Researcher: Which surface does the binder cover? The target is a helix-turn-helix transcriptional regulator from Sphingomonadales, possibly a single domain of it.

Target sequence: MRNGTYAPATLTHREIEILAMIANGLSAKEAAQSIGIAPRTVERHVENVRMKMRARNRVHMVTCAVGQGMLTVEPAGHAIAIEQMQQELDFH

Starting binder: PSAFEFALRAIGDPEYADNQVLVIVIQALGYVSESEAERLREAIARRLGQPLDEDQMEAVRKSRRRAARRRARGLPMPFPWSAQ

Backbone model:
């Protein structure tokens, strides 16, 4: 039984992009425009991220991500990025 | 700027979304003194209109433990903060 003991969920590249956009305050519509897909598709990705992170809602999802060290602030100080997605996670 | 100065500036900046401020502050709380942490928690609570909730405080605790592990391993500080 693996209750509460497991490797961190693996996000796809698209899920990582969308998580960062949500953390930056973008709506699903704004995120969809940014990457050129339908808003309904963004909502589906958000739901998948939320379930993978066991988050109750988007705010909790972002909170969990920062608590796990997945999000960082870019040097310019305004954008939130996913630390684990820069091509390879073995970076740390 | 220091983690404290950057986070405090972000809390006061209306151009940051609340999610961005939360990310900034939760991470910064891993790298500030206890007195600075108290000041940041009070400032963000004023911005949000309520204290950090239990989920947010758990994220803070995780962030502080991660920061302590990084320091023990000699790992560099995350951007954009300078070490001291």
């Amino acid at each position: 039984m693996r209750n509460g003991t497991y490797a961190p969920a693996t996000l796809t590249h698209r899920e990582i992009e969308i998580l960062a956009m949500i953390a930056n305050g973008l709506s699903a519509k704004e995120a969809a425009q940014s990457i050129g897909i339908a808003p309904r598709t963004v909502e589906r990705h958000v739901e998948n991220v939320r379930m993978k992170m066991r988050a109750r809602n988007r705010v909790h999802m972002v909170t969990c991500a920062v608590g796990q060290g997945m999000l960082t602030v870019e040097p310019a100080g305004h954008a939130i990025a996913i630390e684990q997605m820069q091509q390879e996670l073995d970076f740390h | 700027p220091s983690a404290f100065e950057f986070a405090l500036r972000a809390i006061g900046d209306p151009e940051y979304a609340d999610n961005q401020v939360l990310v900034i502050v939760i991470q910064a709380l891993g790298y500030v003194s206890e007195s600075e942490a108290e000041r940041l928690r009070e400032a963000i609570a004023r911005r949000l209109g309520q204290p950090l909730d239990e989920d947010q405080m758990e994220a803070v605790r995780k962030s502080r433990r991660r920061a302590a592990r990084r320091r023990a391993r000699g790992l560099p500080m995350p951007f954009p903060w300078s070490a001291q």

Modeller: It covers a largely nonpolar patch formed by the target's helical residues I22 to N24 and V59 to G67, the strand from L71 to V73, and neighbouring loops, with R56 at one edge. The binder's second and fourth helices supply most contacts. All structures and effects on binding here are computed, not measured.

Researcher: The first candidate is F6L/D55Y. What do those binder residues touch?

Modeller: F6, in the first helix, rests against target V73, while D55, in the fourth, forms a salt bridge with target R56 and touches H60. The candidate ranks far lower than the start. L6 has no steady target contact, Y55 keeps only H60, and binder N19 loses its hydrogen bond. Shrinking the phenylalanine and removing the charge could both contribute.

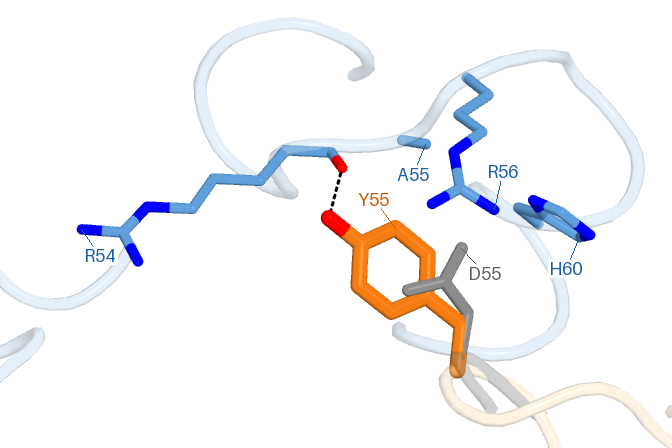
D55Y near target R54, A55, R56 and H60, with the old binder laid onto the new pose; the old side chain is gray, the new one orange and target residues blue. Dashes in these pictures mark polar contacts in a single prediction; the description keeps to bonds found in a majority of the models.

Researcher: What about R64K, in the fourth helix?

Modeller: Binder R64 makes no steady contact with the target. The replacement ranks higher and becomes the baseline. K64 makes none either, but binder Y16 leaves target G77 to hydrogen-bond with H78, and binder Q20 gains contact with I80. Both side chains are positive, and the benefit is presumably indirect.

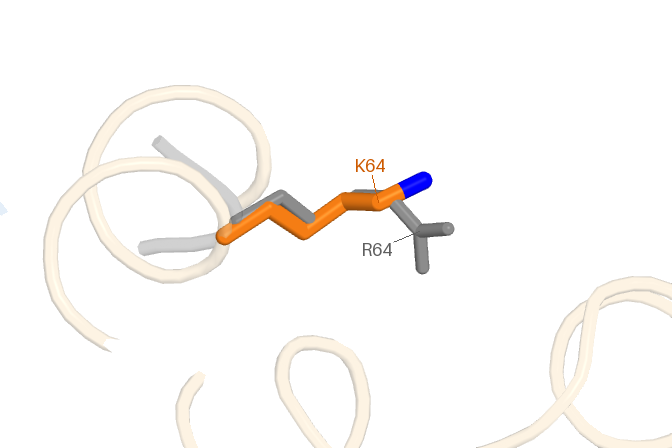
R64K, with no target residue close enough to draw.

Researcher: And W81F, on top of R64K?

Modeller: W81, in the binder's tail, has no lasting target contact. The ranking is about the same, so the baseline stays. F81 also stays clear of the target. Binder F79 gains target E74, P80 loses P75, and Y16 loses its hydrogen bond. Either aromatic ring seems acceptable here.

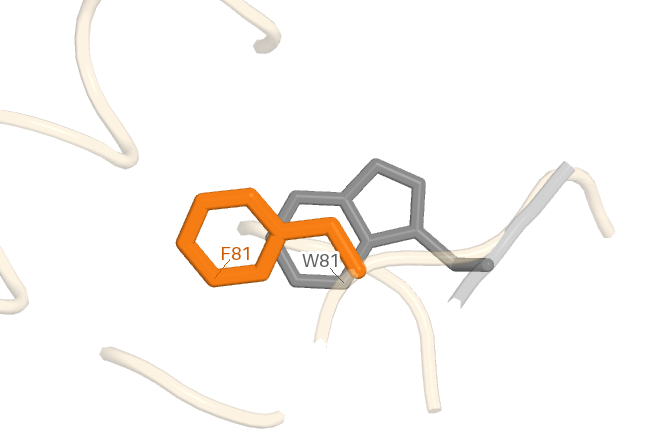
W81F, with the old binder laid onto the new pose and no target residue close enough to draw.

Researcher: How does A17S fare?

Modeller: A17, in a binder loop, only grazes target N24 and G25. Serine ranks far lower. It brushes the same residues plus A23, and Y16's hydrogen bond disappears. That bond also goes with W81F at no evident cost, so the contacts don't explain this drop.

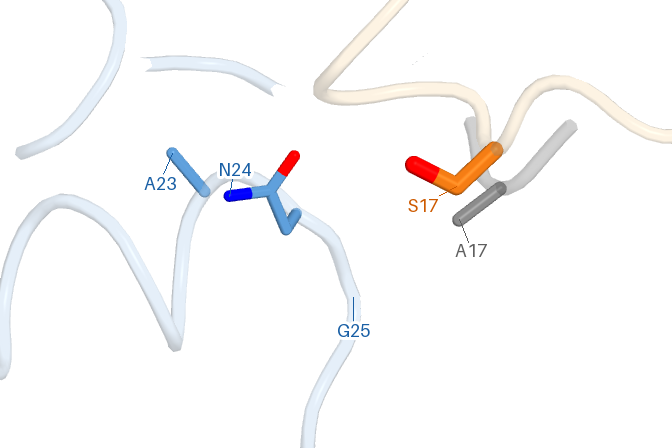
A17S beside target A23, N24 and G25.

Researcher: What happens with R66Y/P78L?

Modeller: Binder R66, in the fourth helix, hydrogen-bonds to the backbone of target V66 and G67 and touches G69. Binder P78, in the tail, skims T72, V73 and P75. Together the replacements rank far lower. Y66 lies against target M85 and L89, L78 against M85, and the binder's contacts with H78 and I80 from Y16 and Q20 are lost. The new nonpolar contacts may be a poor trade for arginine's hydrogen bonds, though losing proline's rigidity could also matter.

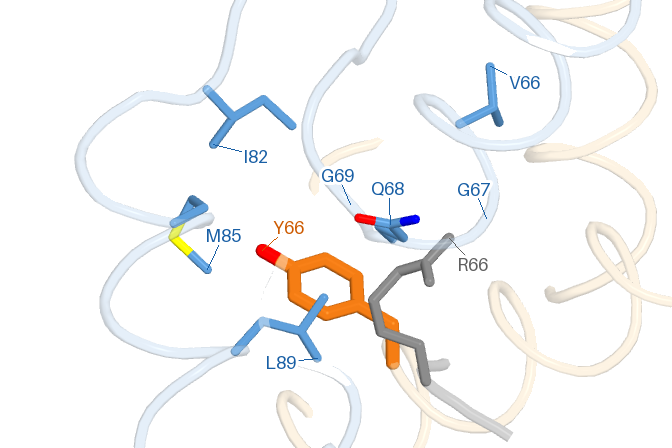
R66Y with target V66 to G69, I82, M85 and L89.

Researcher: What does D55E do?

Modeller: It lengthens the binder side chain that pairs with target R56 and touches H60. This ranks lower. E55 keeps the salt bridge and even adds a hydrogen bond to H60, while Y16 loses its bond to H78. Perhaps the more flexible glutamate costs more to hold in place, but the contacts alone don't show why.

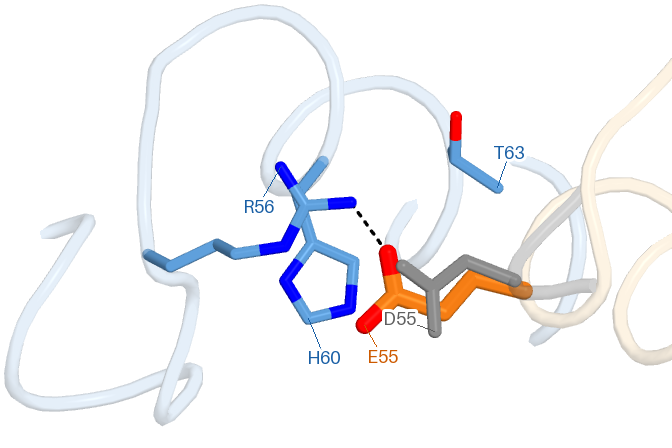
D55E near target R56, H60 and T63.

Researcher: Next is Q56E/R66E.

Modeller: Binder Q56, in the fourth helix, lies against target T63, and R66 bonds to the target backbone. The pair ranks far lower, with no reliable binding pose predicted. Both replacements introduce negative charge, which may suit this surface poorly, but this candidate cannot separate them.

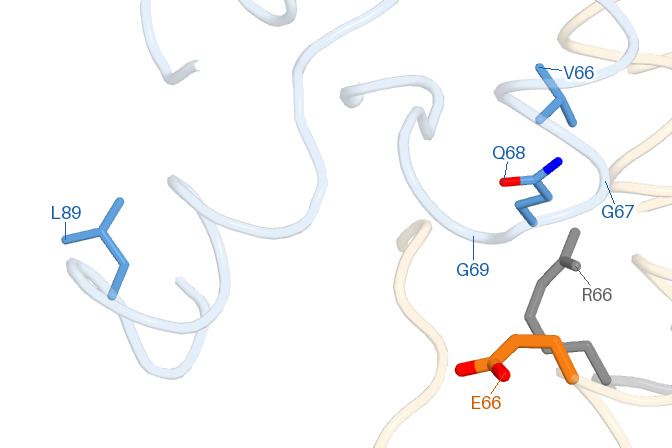
R66E with target V66 to G69 and L89.

Researcher: How about V23M?

Modeller: V23, in the binder's second helix, nestles among target V66, L71 and I80. Methionine puts the candidate far lower in the ranking, and its placement on the target becomes uncertain. It is nonpolar too, so the likely problem is shape: a long side chain where a compact, branched one fits.

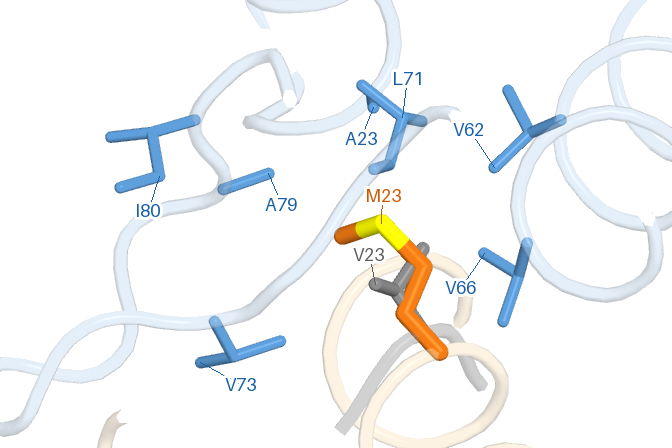
V23M amid target A23, V62, V66, L71, V73, A79 and I80.

Researcher: And Y16Q/R66Y?

Modeller: Binder Y16, in a loop, touches and hydrogen-bonds to target H78, while R66 holds the backbone of V66 and G67. This combination ranks far lower and has no dependable pose. Both candidates containing R66Y drop, which casts suspicion on it, but each carries another replacement, here the loss of Y16's ring.

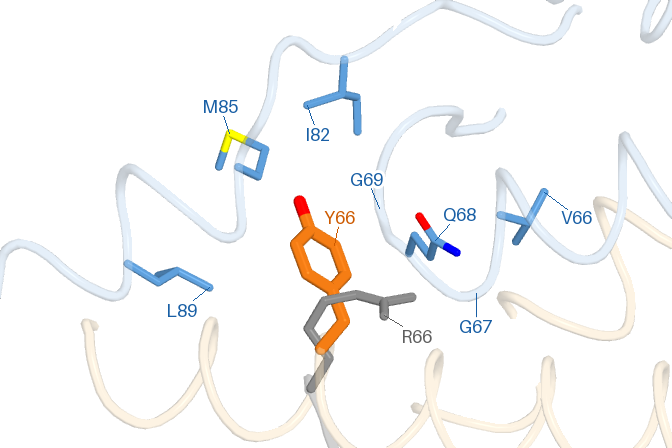
R66Y alongside target V66 to G69, I82, M85 and L89.

Researcher: What comes of V23W/Q27F?

Modeller: Binder V23 occupies that nonpolar cluster, and Q27, a helical turn along, touches and hydrogen-bonds to target T72. The result ranks far lower, without a trustworthy arrangement of the complex. Tryptophan probably crowds the site, consistent with V23M, and phenylalanine cannot make glutamine's side-chain hydrogen bonds. Their shares are unknown.

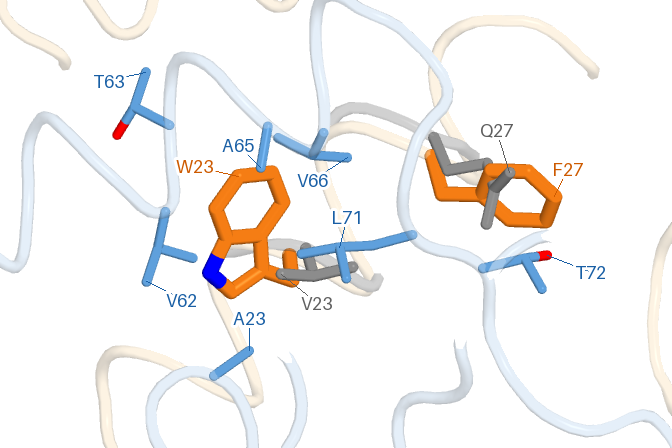
V23W/Q27F laid onto the earlier design's pose, with target A23, V62, T63, A65, V66, L71 and T72.

Researcher: What about N19Y?

Modeller: N19, in the binder's second helix, hydrogen-bonds to the backbone of target I22 and touches A23 and V62. With tyrosine, the design ranks far lower and cannot be placed with confidence. A small amide can approach backbone closely, whereas a large ring probably lacks both the room and the geometry.

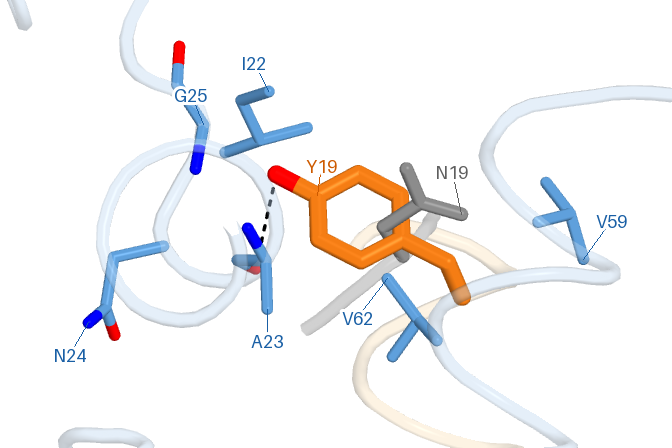
N19Y near target I22 to G25, V59 and V62.

Researcher: And R66E by itself?

Modeller: Binder R66 reaches the backbone where the target helix ends at V66 and G67. Alone, the replacement ranks far lower, leaving the pose unresolved. A helix's C-terminal end exposes carbonyl oxygens, which suit arginine's positive charge and hydrogen-bond donors and would likely repel glutamate. This could account for the Q56E/R66E result, so Q56E remains unjudged.

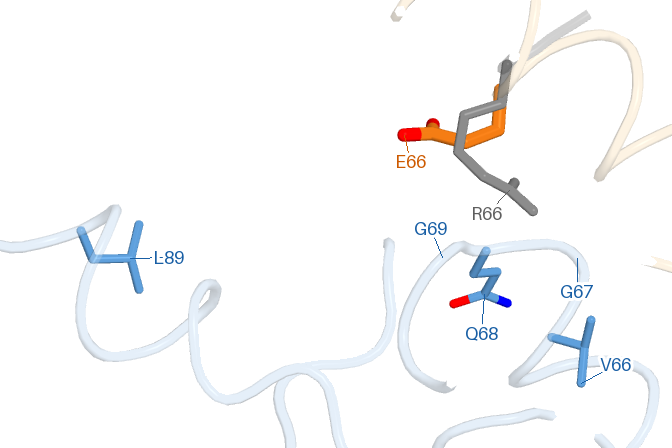
R66E near target V66 to G69 and L89.

Researcher: How does Q20K compare?

Modeller: Q20, in the binder's second helix, shares a backbone hydrogen bond with target A23, bonds to N24, and touches N24 and I80. Lysine ranks lower. It keeps A23 and I80 but trades N24 for a bond to the backbone of H78. Binder N19 also loses its bond to I22, and I24 its contact with V73. Glutamine's amide may hold this region in better alignment.

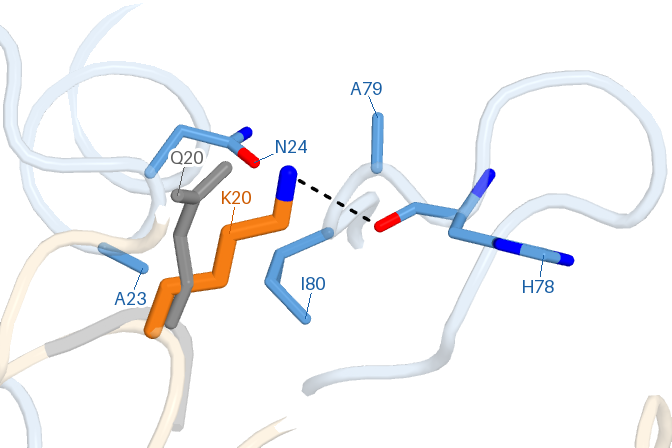
Q20K with target A23, N24, H78, A79 and I80.

Researcher: What if A17S and R66E are combined?

Modeller: Binder A17 sits lightly against target N24 and G25, and R66 caps the target helix. The candidate ranks far lower, and no convincing pose emerges. Each replacement causes a large drop alone, and neither appears to compensate for the other.

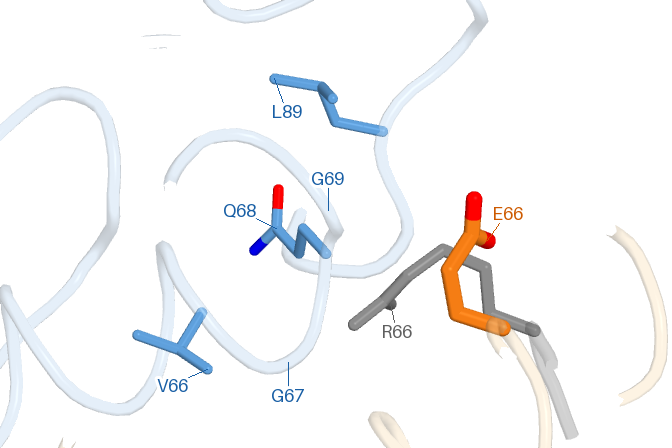
R66E beside target V66 to G69 and L89.

Researcher: What about L29H/I44F?

Modeller: Neither L29, in the binder's second helix, nor I44, in its third, touches the target steadily. This pair ranks higher and joins R64K in the baseline. The new residues also lack steady target contacts, but binder R66 now touches target Q68 and bonds to its backbone. Meanwhile binder Y16 loses its hydrogen bond, N19 loses V62, and I24 loses V73. Altered packing within the binder might reposition its helices, though neither replacement can be credited alone.

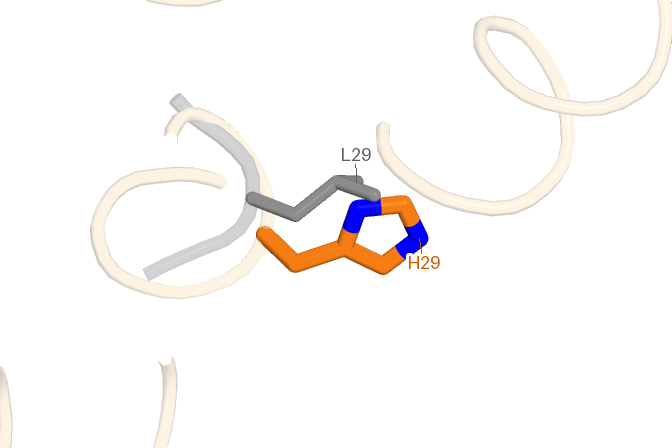
L29H, with no target residue close enough to draw.

Researcher: On that baseline, what does A59L do?

Modeller: A59, in the binder's fourth helix, sits against target T63. Leucine ranks far lower, and the prediction settles on no clear pose. The helices probably approach too closely here for much more than a methyl group.

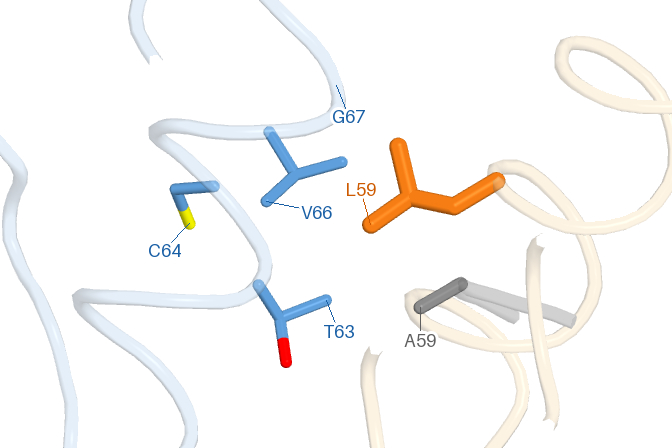
A59L near target T63, C64, V66 and G67.

Researcher: And A59W?

Modeller: It replaces the same alanine facing target T63. This too ranks far lower, with the binder's position in doubt. As with leucine, the added bulk would plausibly push the helices apart.

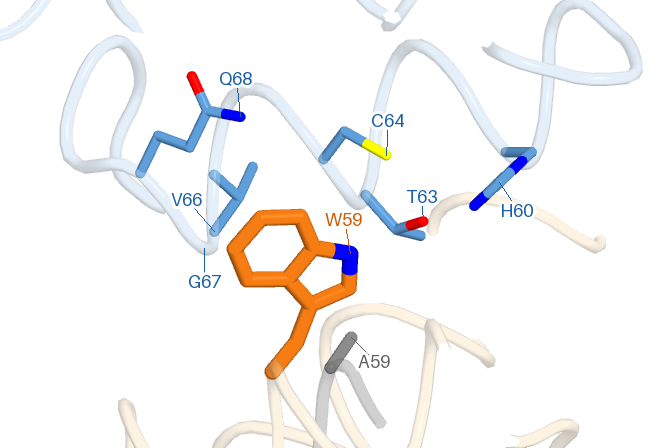
A59W near target H60, T63, C64 and V66 to Q68.

Researcher: Which design is best overall?

Modeller: The one carrying L29H/I44F/R64K. It ranks far higher than the start and has a confidently predicted interface, although none of its replacements steadily touches the target.

Final binder: PSAFEFALRAIGDPEYADNQVLVIVIQAHGYVSESEAERLREAFARRLGQPLDEDQMEAVRKSKRRAARRRARGLPMPFPWSAQ

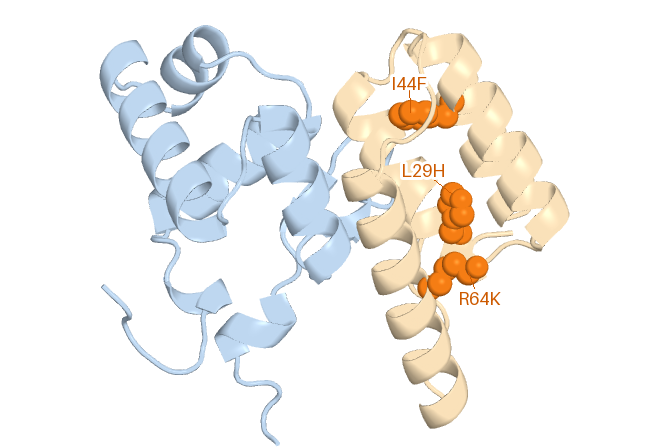
The final complex, with the target pale blue, the binder pale orange and side chains that differ from the start as orange spheres.

Researcher: So what does this target want from a binder?

Modeller: The predictions favor a close fit by compact side chains, flanked by well-placed polar groups. On the binder's second helix, that means valine at 23 against target L71 and I80, and amides at 19 and 20 for the I22 backbone and N24. On the fourth, it means alanine at 59 against T63, aspartate at 55 for target R56, and arginine at 66 for the backbone of G67 and Q68. Binder Y16, I26, Q27, Q56, K62, F79 and P80 complete the interface, though none is varied alone.

The predictions argue against extra bulk at 19, 23 or 59, glutamate at 55 or 66, lysine at 20, and serine at 17. They favor keeping the contacting side chains and exploring positions away from the interface, where the gains in predicted binding arise.